The target is a phage head-tail joining protein from Eubacteriales, or possibly one domain of it, and the binder is a nanobody.

Target sequence: MNPGELRHRIEVWGKEQIETELEEMDFIDSKLKTIWASIIPQTGNLQKGQVETILTNTTHKIICRYSAAKDITSDMYIKFRGQRFDIKYILNPYFKNELLEIFVEQVIE

Starting nanobody: QVQLQESGGGLVQAGGSLRLSCAASGNFRSIIAAGWYRQAPGKERELVAGIIGDSDIKYADSVKGRFTISRDNAKNTVYLQMNSLKPEDTAVYYCAVQVVLRVRGHPLPEYWGQGTQVTVSS

Backbone model:
Amino acid sequence: MNPGELRHRIEVWGKEQIETELEEMDFIDSKLKTIWASIIPQTGNLQKGQVETILTNTTHKIICRYSAAKDITSDMYIKFRGQRFDIKYILNPYFKNELLEIFVEQVIE
Amino acid sequence: QVQLQESGGGLVQAGGSLRLSCAASGNFRSIIAAGWYRQAPGKERELVAGIIGDSDIKYADSVKGRFTISRDNAKNTVYLQMNSLKPEDTAVYYCAVQVVLRVRGHPLPEYWGQGTQVTVSS
Repeated sequence: MNPGELRHRIEVWGKEQIETELEEMDFIDSKLKTIWASIIPQTGNLQKGQVETILTNTTHKIICRYSAAKDITSDMYIKFRGQRFDIKYILNPYFKNELLEIFVEQVIE
Repeated sequence: QVQLQESGGGLVQAGGSLRLSCAASGNFRSIIAAGWYRQAPGKERELVAGIIGDSDIKYADSVKGRFTISRDNAKNTVYLQMNSLKPEDTAVYYCAVQVVLRVRGHPLPEYWGQGTQVTVSS
């Protein structure tokens, strides 16, 4: 996939630390940034026989530029068109630092 | 944490062969992707060979047909078989891995070796 095919805006959400009026530190969910990406359903045959359990529940693959997602951490999640996606793994194909593949599981309420 | 132990480098005559090994240890479940990179003096680091999963393999054009990447999942070890070596293959070779950690939620766990020197004399 080339970068010109990253046509969707997706939101990266995470915890933001705030100070309460009682001078205690607390955390709220907030939108940290919006990135250009492609989001592709991953149904059926996900990497049979070579993938740990974490990747078995992948519902979608998100493709974005390396710089857009290199700082994503485990407590973050994705929102797109009102749906939440939990991050399972991020692959940096061939360590090239060009595109990243984010494997996600859609959260069904 | 993950540690990589590289071995197999050294001095060899042109036309010869070397086998590099990269053994991974630490608190992880599996290697999901691995690669070998090299850097010659005055040049940028370049991909030599990479493997994603067990069978998605890519080689630099300059090494196709001469080098073979493989992995042994039981030993958590990645190999680079280098045949028909040429002086232009002289470089420091680095292995890199992407792993599935035992601790949930470290989504981009890349680890790099310290490098091993390969010198091919004419």

The site centres on a target strand, Tyr89 to Leu91, and the loop that follows, Asn92 to Lys96. It is flanked by a polar loop, Lys70 to Asp75, and helical residues including Ile54 and Tyr66. Numbering is sequential along each chain, with no antibody scheme applied. None of these binders has been made or tested; all structures and binding effects are predictions. Every substitution is in the nanobody, and each mutant is compared with the baseline, the best design up to that point.

The first mutant combines A33Q in CDR1 with V103S in CDR3 and comes out ahead in the prediction. Ala33 only grazes the target, whereas glutamine lies against the target's Leu91, Pro93 and Phe95 and hydrogen-bonds to the backbone of Asn92 and Tyr94. Position 103 makes no lasting contact before or after, so the amide reaching the target's main chain is the likelier source of the gain. Both substitutions enter the baseline.

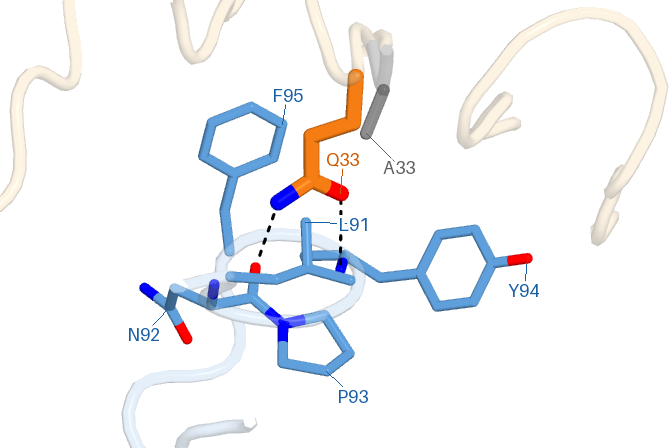
A33Q beside target residues Leu91 to Phe95, with the old side chain gray, the new one orange and the target blue. Throughout, dashed lines are the polar contacts of just the one model drawn; some don't hold up in repeat predictions, and the text doesn't count them.

Adding A34F in CDR1 and D56A in CDR2 is predicted to be helpful. Phe34, like alanine, merely brushes the target's Phe95. Ala56 gives up the aspartate's side-chain hydrogen bond to target Tyr94 but keeps the backbone one. Framework Tyr37 gains a hydrogen bond to the backbone of target Phe95, while Gln33 leaves target Pro93. These contacts do not clearly explain the gain. The mutant becomes the baseline.

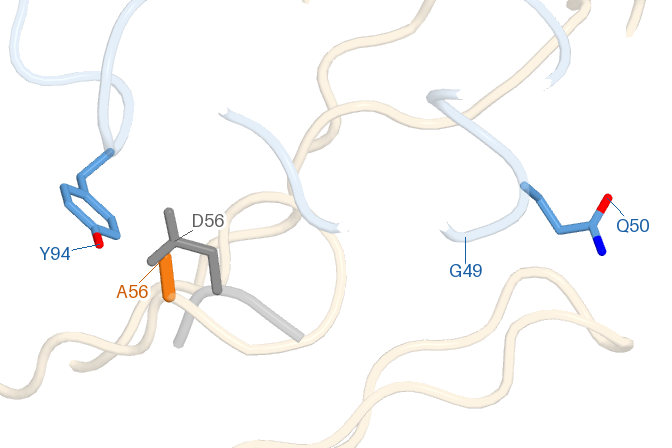
D56A with target Gly49, Gln50 and Tyr94.

Q98R and P107R, both in CDR3, come out far behind in the prediction, with no reliable binding arrangement. In the baseline, Gln98 hydrogen-bonds to the backbone of target Ile90 and Asn92 and lies against Phe95, while Pro107 rests on target Asp71 and Thr73. Long, charged arginines could disturb either fit.

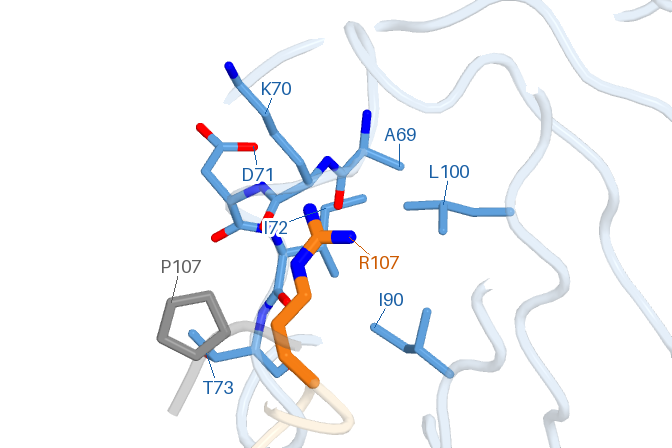
P107R superimposed on the baseline complex, near target Asp71, Thr73 and Ile90.

Pairing Q98R with H106R in CDR3 is predicted to be very harmful. Again the nanobody cannot be placed with confidence. His106 only skims target Ile72 to Ser74, so suspicion falls on the shared loss of Gln98, whose amide can both donate and accept hydrogen bonds. Arginine's side chain only donates.

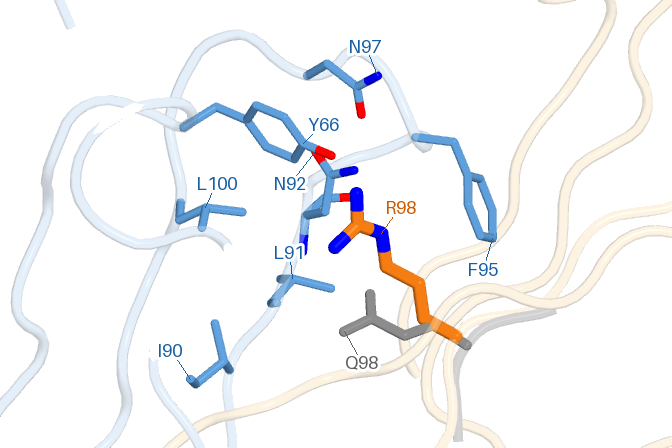
Q98R superimposed on the baseline complex, near target Ile90, Asn92 and Phe95.

The CDR3 substitutions A96F and H106N are predicted to be harmless, though no improvement. Phe96 retains alanine's contact with target Phe95 and also reaches Tyr94, while Asn106 has no lasting contact. The nanobody's Arg104 and Pro107 lose packing on target Asp75 and Asp71, respectively, perhaps offsetting the added aromatic contact. The baseline stands.

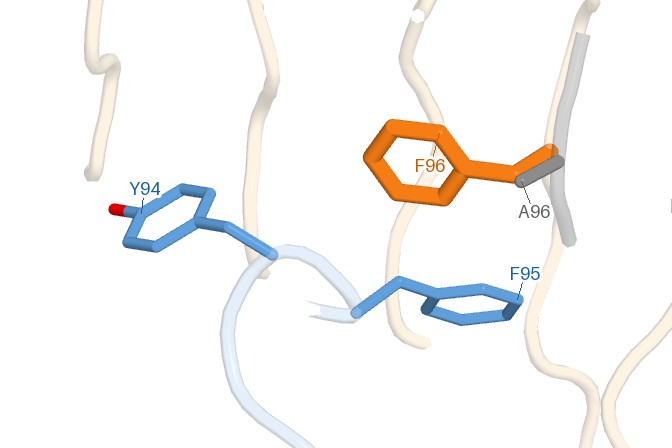
A96F beside target Tyr94 and Phe95.

With I57T in CDR2 and V97R in CDR3, the mutant falls far behind in the prediction. No dependable complex emerges, although Ile57 and Val97 only graze target Tyr94 and Phe95, respectively. These hydrophobic residues may support the nanobody's own structure, which polar replacements could unsettle.

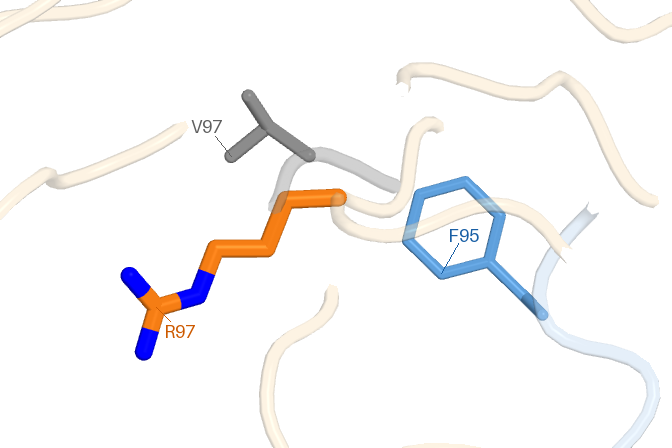
V97R superimposed on the baseline complex, near target Phe95.

Q98I with G105A, both in CDR3, is predicted to do severe harm. The binding arrangement becomes uncertain. Isoleucine cannot reproduce Gln98's hydrogen bonds to the target backbone. Gly105 has little contact with target Thr73 to Asp75, but alanine could also restrict the shape of CDR3.

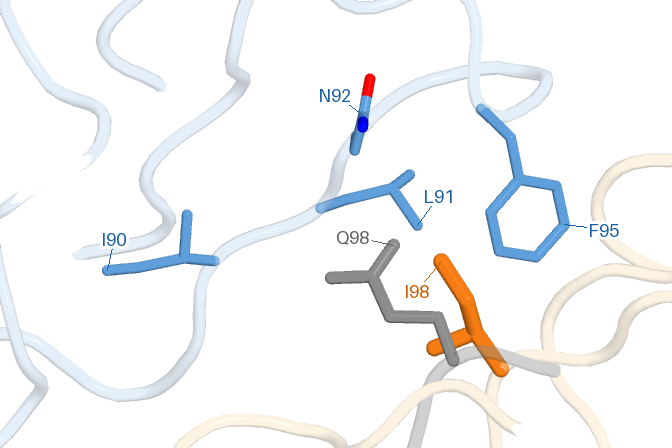
Q98I with target Ile90, Leu91, Asn92 and Phe95.

The mutant carrying G50T in CDR2 and G105M in CDR3 comes out far behind in the prediction. The nanobody shifts: position 50 now brushes target Glu52 instead of Tyr94, and Met105 finds no stable partner. Tyr37 and Ala56 lose their hydrogen bonds to target Phe95 and Tyr94, and Ile52 leaves target Pro93. One or both glycine positions may lack room for a side chain.

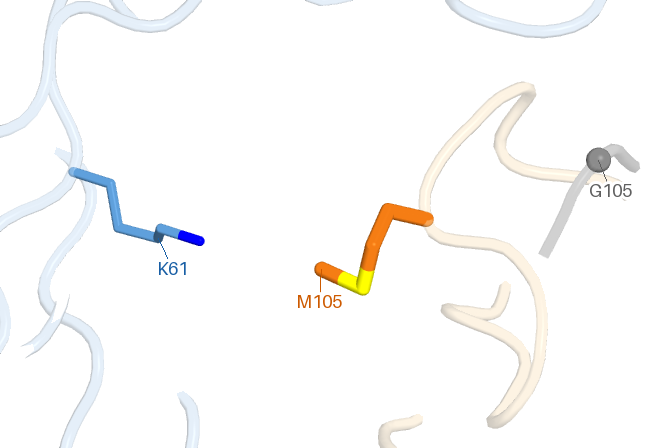
G105M near target Lys61, with the two binders superimposed.

Q33A and F34A restore the original CDR1 alanines and are predicted to be harmful. Position 33 loses its hydrogen bonds to the backbone of target Asn92 and Tyr94, while position 34 remains marginal to the interface. The nanobody's Leu108 also leaves target Tyr66 and Leu100. This supports a role for Gln33 without excluding one for Phe34.

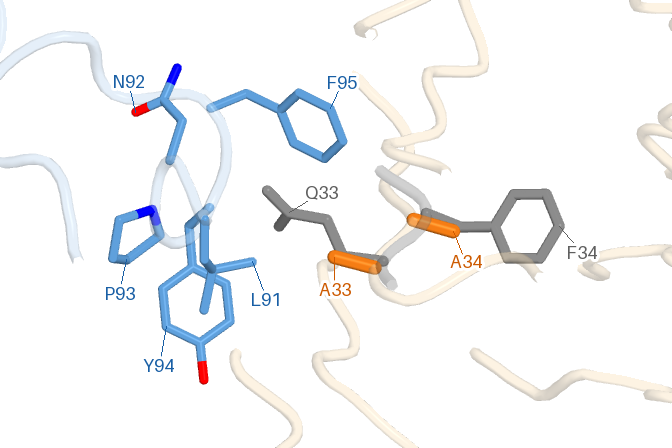
Q33A and F34A beside target Leu91 to Phe95.

P107R with E110D in CDR3 comes out behind in the prediction. Arg107 keeps proline's contacts with target Asp71 and Thr73 and adds a hydrogen bond to the backbone of Lys70. The shorter Asp110 still hydrogen-bonds to target Asn92 but no longer packs against it, and Leu108 loses target Tyr66 and Asn92. The new bond apparently cannot compensate for looser packing.

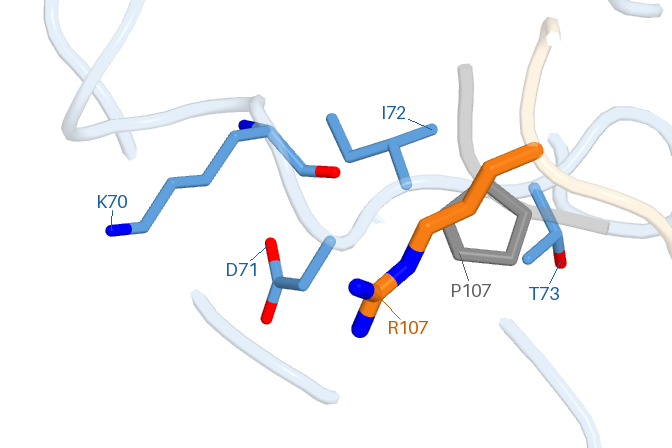
P107R with target Lys70 to Thr73.

In CDR2, G50K and S55T together are predicted to be strongly harmful. No credible complex results. Ser55 only grazes target Gln47, and threonine is a modest change. Lysine is the likelier culprit, putting bulk and charge where glycine sat near target Tyr94.

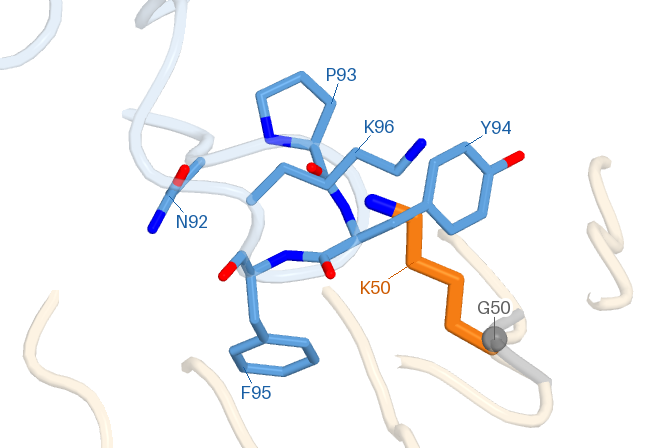
G50K superimposed on the baseline complex, near target Asn92 to Lys96.

R29F in CDR1 with H106R in CDR3 comes out about level in the prediction and is not kept. Phe29 packs against target Ile54, which arginine only brushed, and Arg106 stays peripheral near target Thr73. Arg104 gains main-chain hydrogen bonds with target Ser74 and Asp75, while Leu108 and Glu110 lose packing on target Asn92. Since H106R is tolerated here, Q98R probably caused the harm when those two were paired.

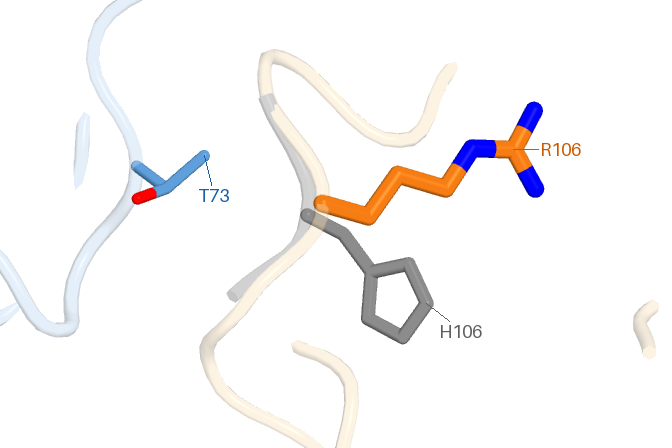
H106R beside target Thr73.

For V97W and R104N in CDR3, the predicted harm is large. Tryptophan makes no more contact with target Phe95 than valine did. Arg104 hydrogen-bonds to the backbone of target Ser74 and lies against the oppositely charged Asp75, whereas the short, neutral asparagine just grazes Ser74. Pro107, Leu108 and Glu110 also lose packing, suggesting a wider disturbance of CDR3.

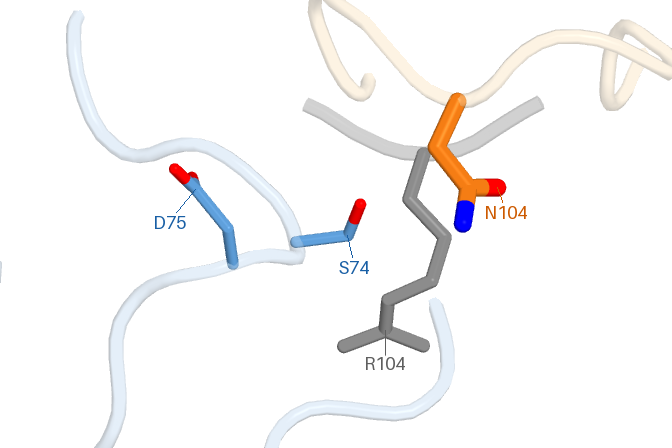
R104N with target Ser74 and Asp75.

Combining Q33A in CDR1 with P107R in CDR3 puts the mutant far behind in the prediction. Gln33's hydrogen bonds disappear, and Arg107 only skims the target loop where proline rested. Gln98 and Arg104 also lose their bonds to the backbone of target Ile90 and Ser74. Weakening both parts of the interface at once may explain the size of the loss.

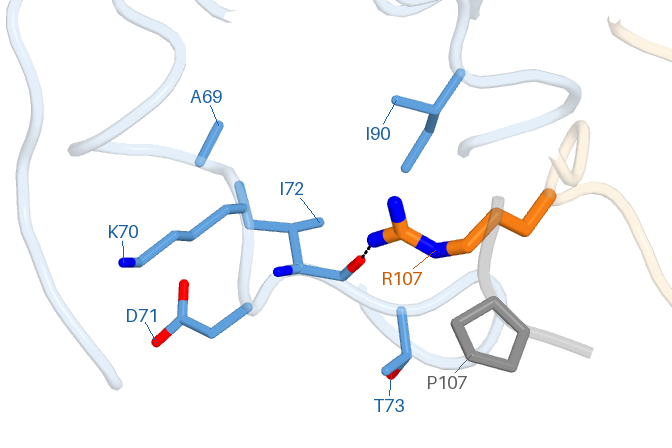
P107R near target Ala69 to Thr73 and Ile90, with the two binders superimposed.

R29I in CDR1 and V100M in CDR3 are predicted to be harmless but bring no gain. Ile29 makes no lasting contact, while the longer Met100 settles against target Ile54 and Tyr89, the latter only grazed by valine. Extra hydrophobic contact at this edge seems to count for little, and the baseline is unchanged.

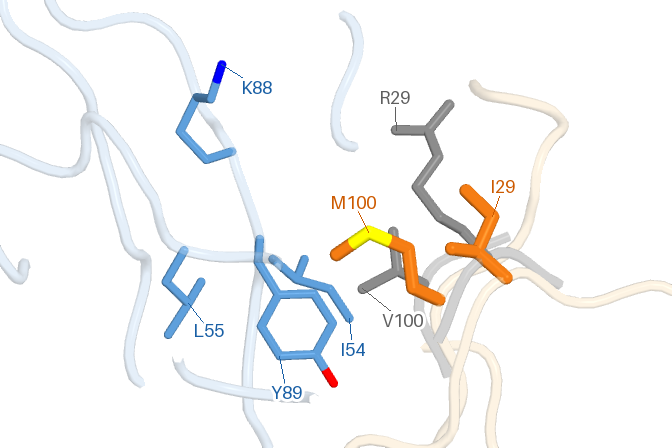
V100M and R29I with target Ile54, Leu55, Lys88 and Tyr89.

G50N in CDR2 with G105Y in CDR3 comes out far behind in the prediction, leaving no trustworthy placement. Neither glycine has much target contact to lose, so crowding or backbone strain is a plausible cause, though the two positions cannot be separated.

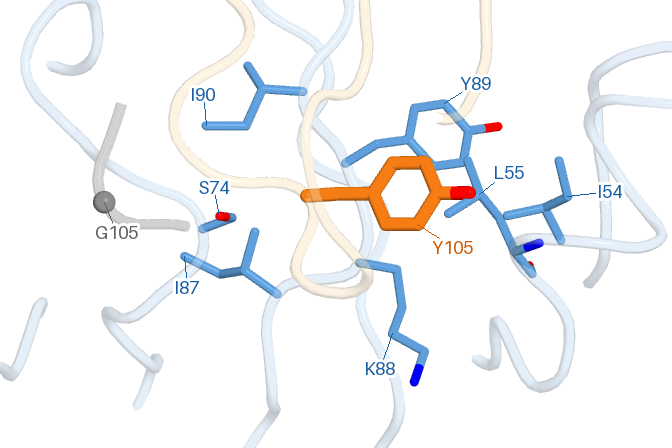
G105Y superimposed on the baseline complex, near target Ser74, Tyr89 and Ile90.

I51Y in CDR2 and E110S in CDR3 are predicted to be very harmful. Tyr51, like isoleucine, only brushes target Tyr94. Ser110 still touches target Phe95 but loses glutamate's hydrogen bond and packing with Asn92, probably for lack of reach. The nanobody shifts, separating Ile32 from target Tyr89 and breaking Tyr37's bond to target Phe95.

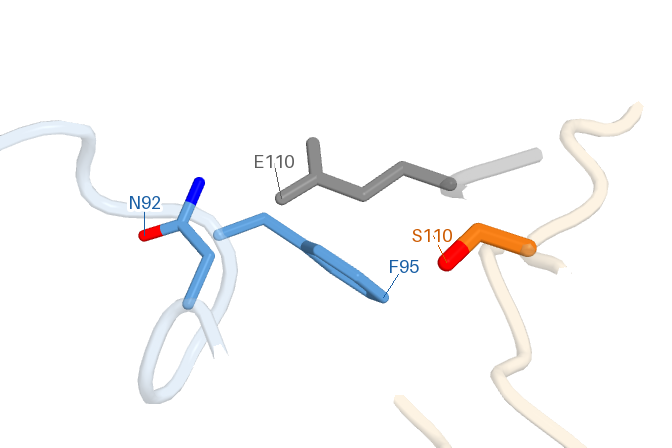
E110S with target Asn92 and Phe95.

The best design is therefore the second mutant, carrying A33Q, A34F, D56A and V103S. It comes out far ahead of the starting nanobody in the prediction, with moderate confidence in its modelled interface.

Final sequence: QVQLQESGGGLVQAGGSLRLSCAASGNFRSIIQFGWYRQAPGKERELVAGIIGDSAIKYADSVKGRFTISRDNAKNTVYLQMNSLKPEDTAVYYCAVQVVLRSRGHPLPEYWGQGTQVTVSS

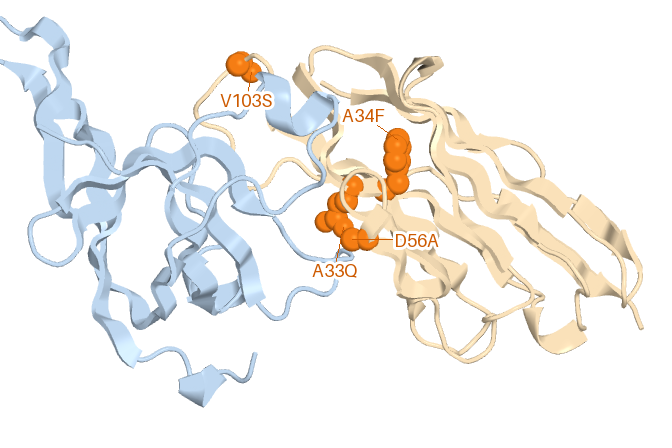
The final complex, with the target pale blue, the binder pale orange and side chains that differ from the start as orange spheres.

Against this target, the predictions favor a binder that hydrogen-bonds to the backbone between Ile90 and Phe95 while enclosing the rings of Tyr94 and Phe95. In the nanobody, Gln33, Gln98 and Tyr37 supply the polar groups, while Ile52, Lys58, Ala96 and Trp112 help cover the rings. Position 56 can meet target Tyr94 through its backbone alone. Hydrophobic Ile32 covers target Tyr89, and Leu108 lies against target Tyr66, Ile90 and Leu100. The long Glu110 reaches target Asn92, while Arg104 and Pro107 hold the loop from target Asp71 to Asp75.

Because substitutions came in pairs, individual preferences remain inferences. The predictions argue against replacing Gln33, Gln98 or Arg104, shortening Glu110, putting arginine at 107, adding side chains at Gly50 or Gly105, and enlarging Val97. Nanobody positions 29, 96, 100 and 106 tolerate the changes tried, but added contact around them brings no clear predicted gain.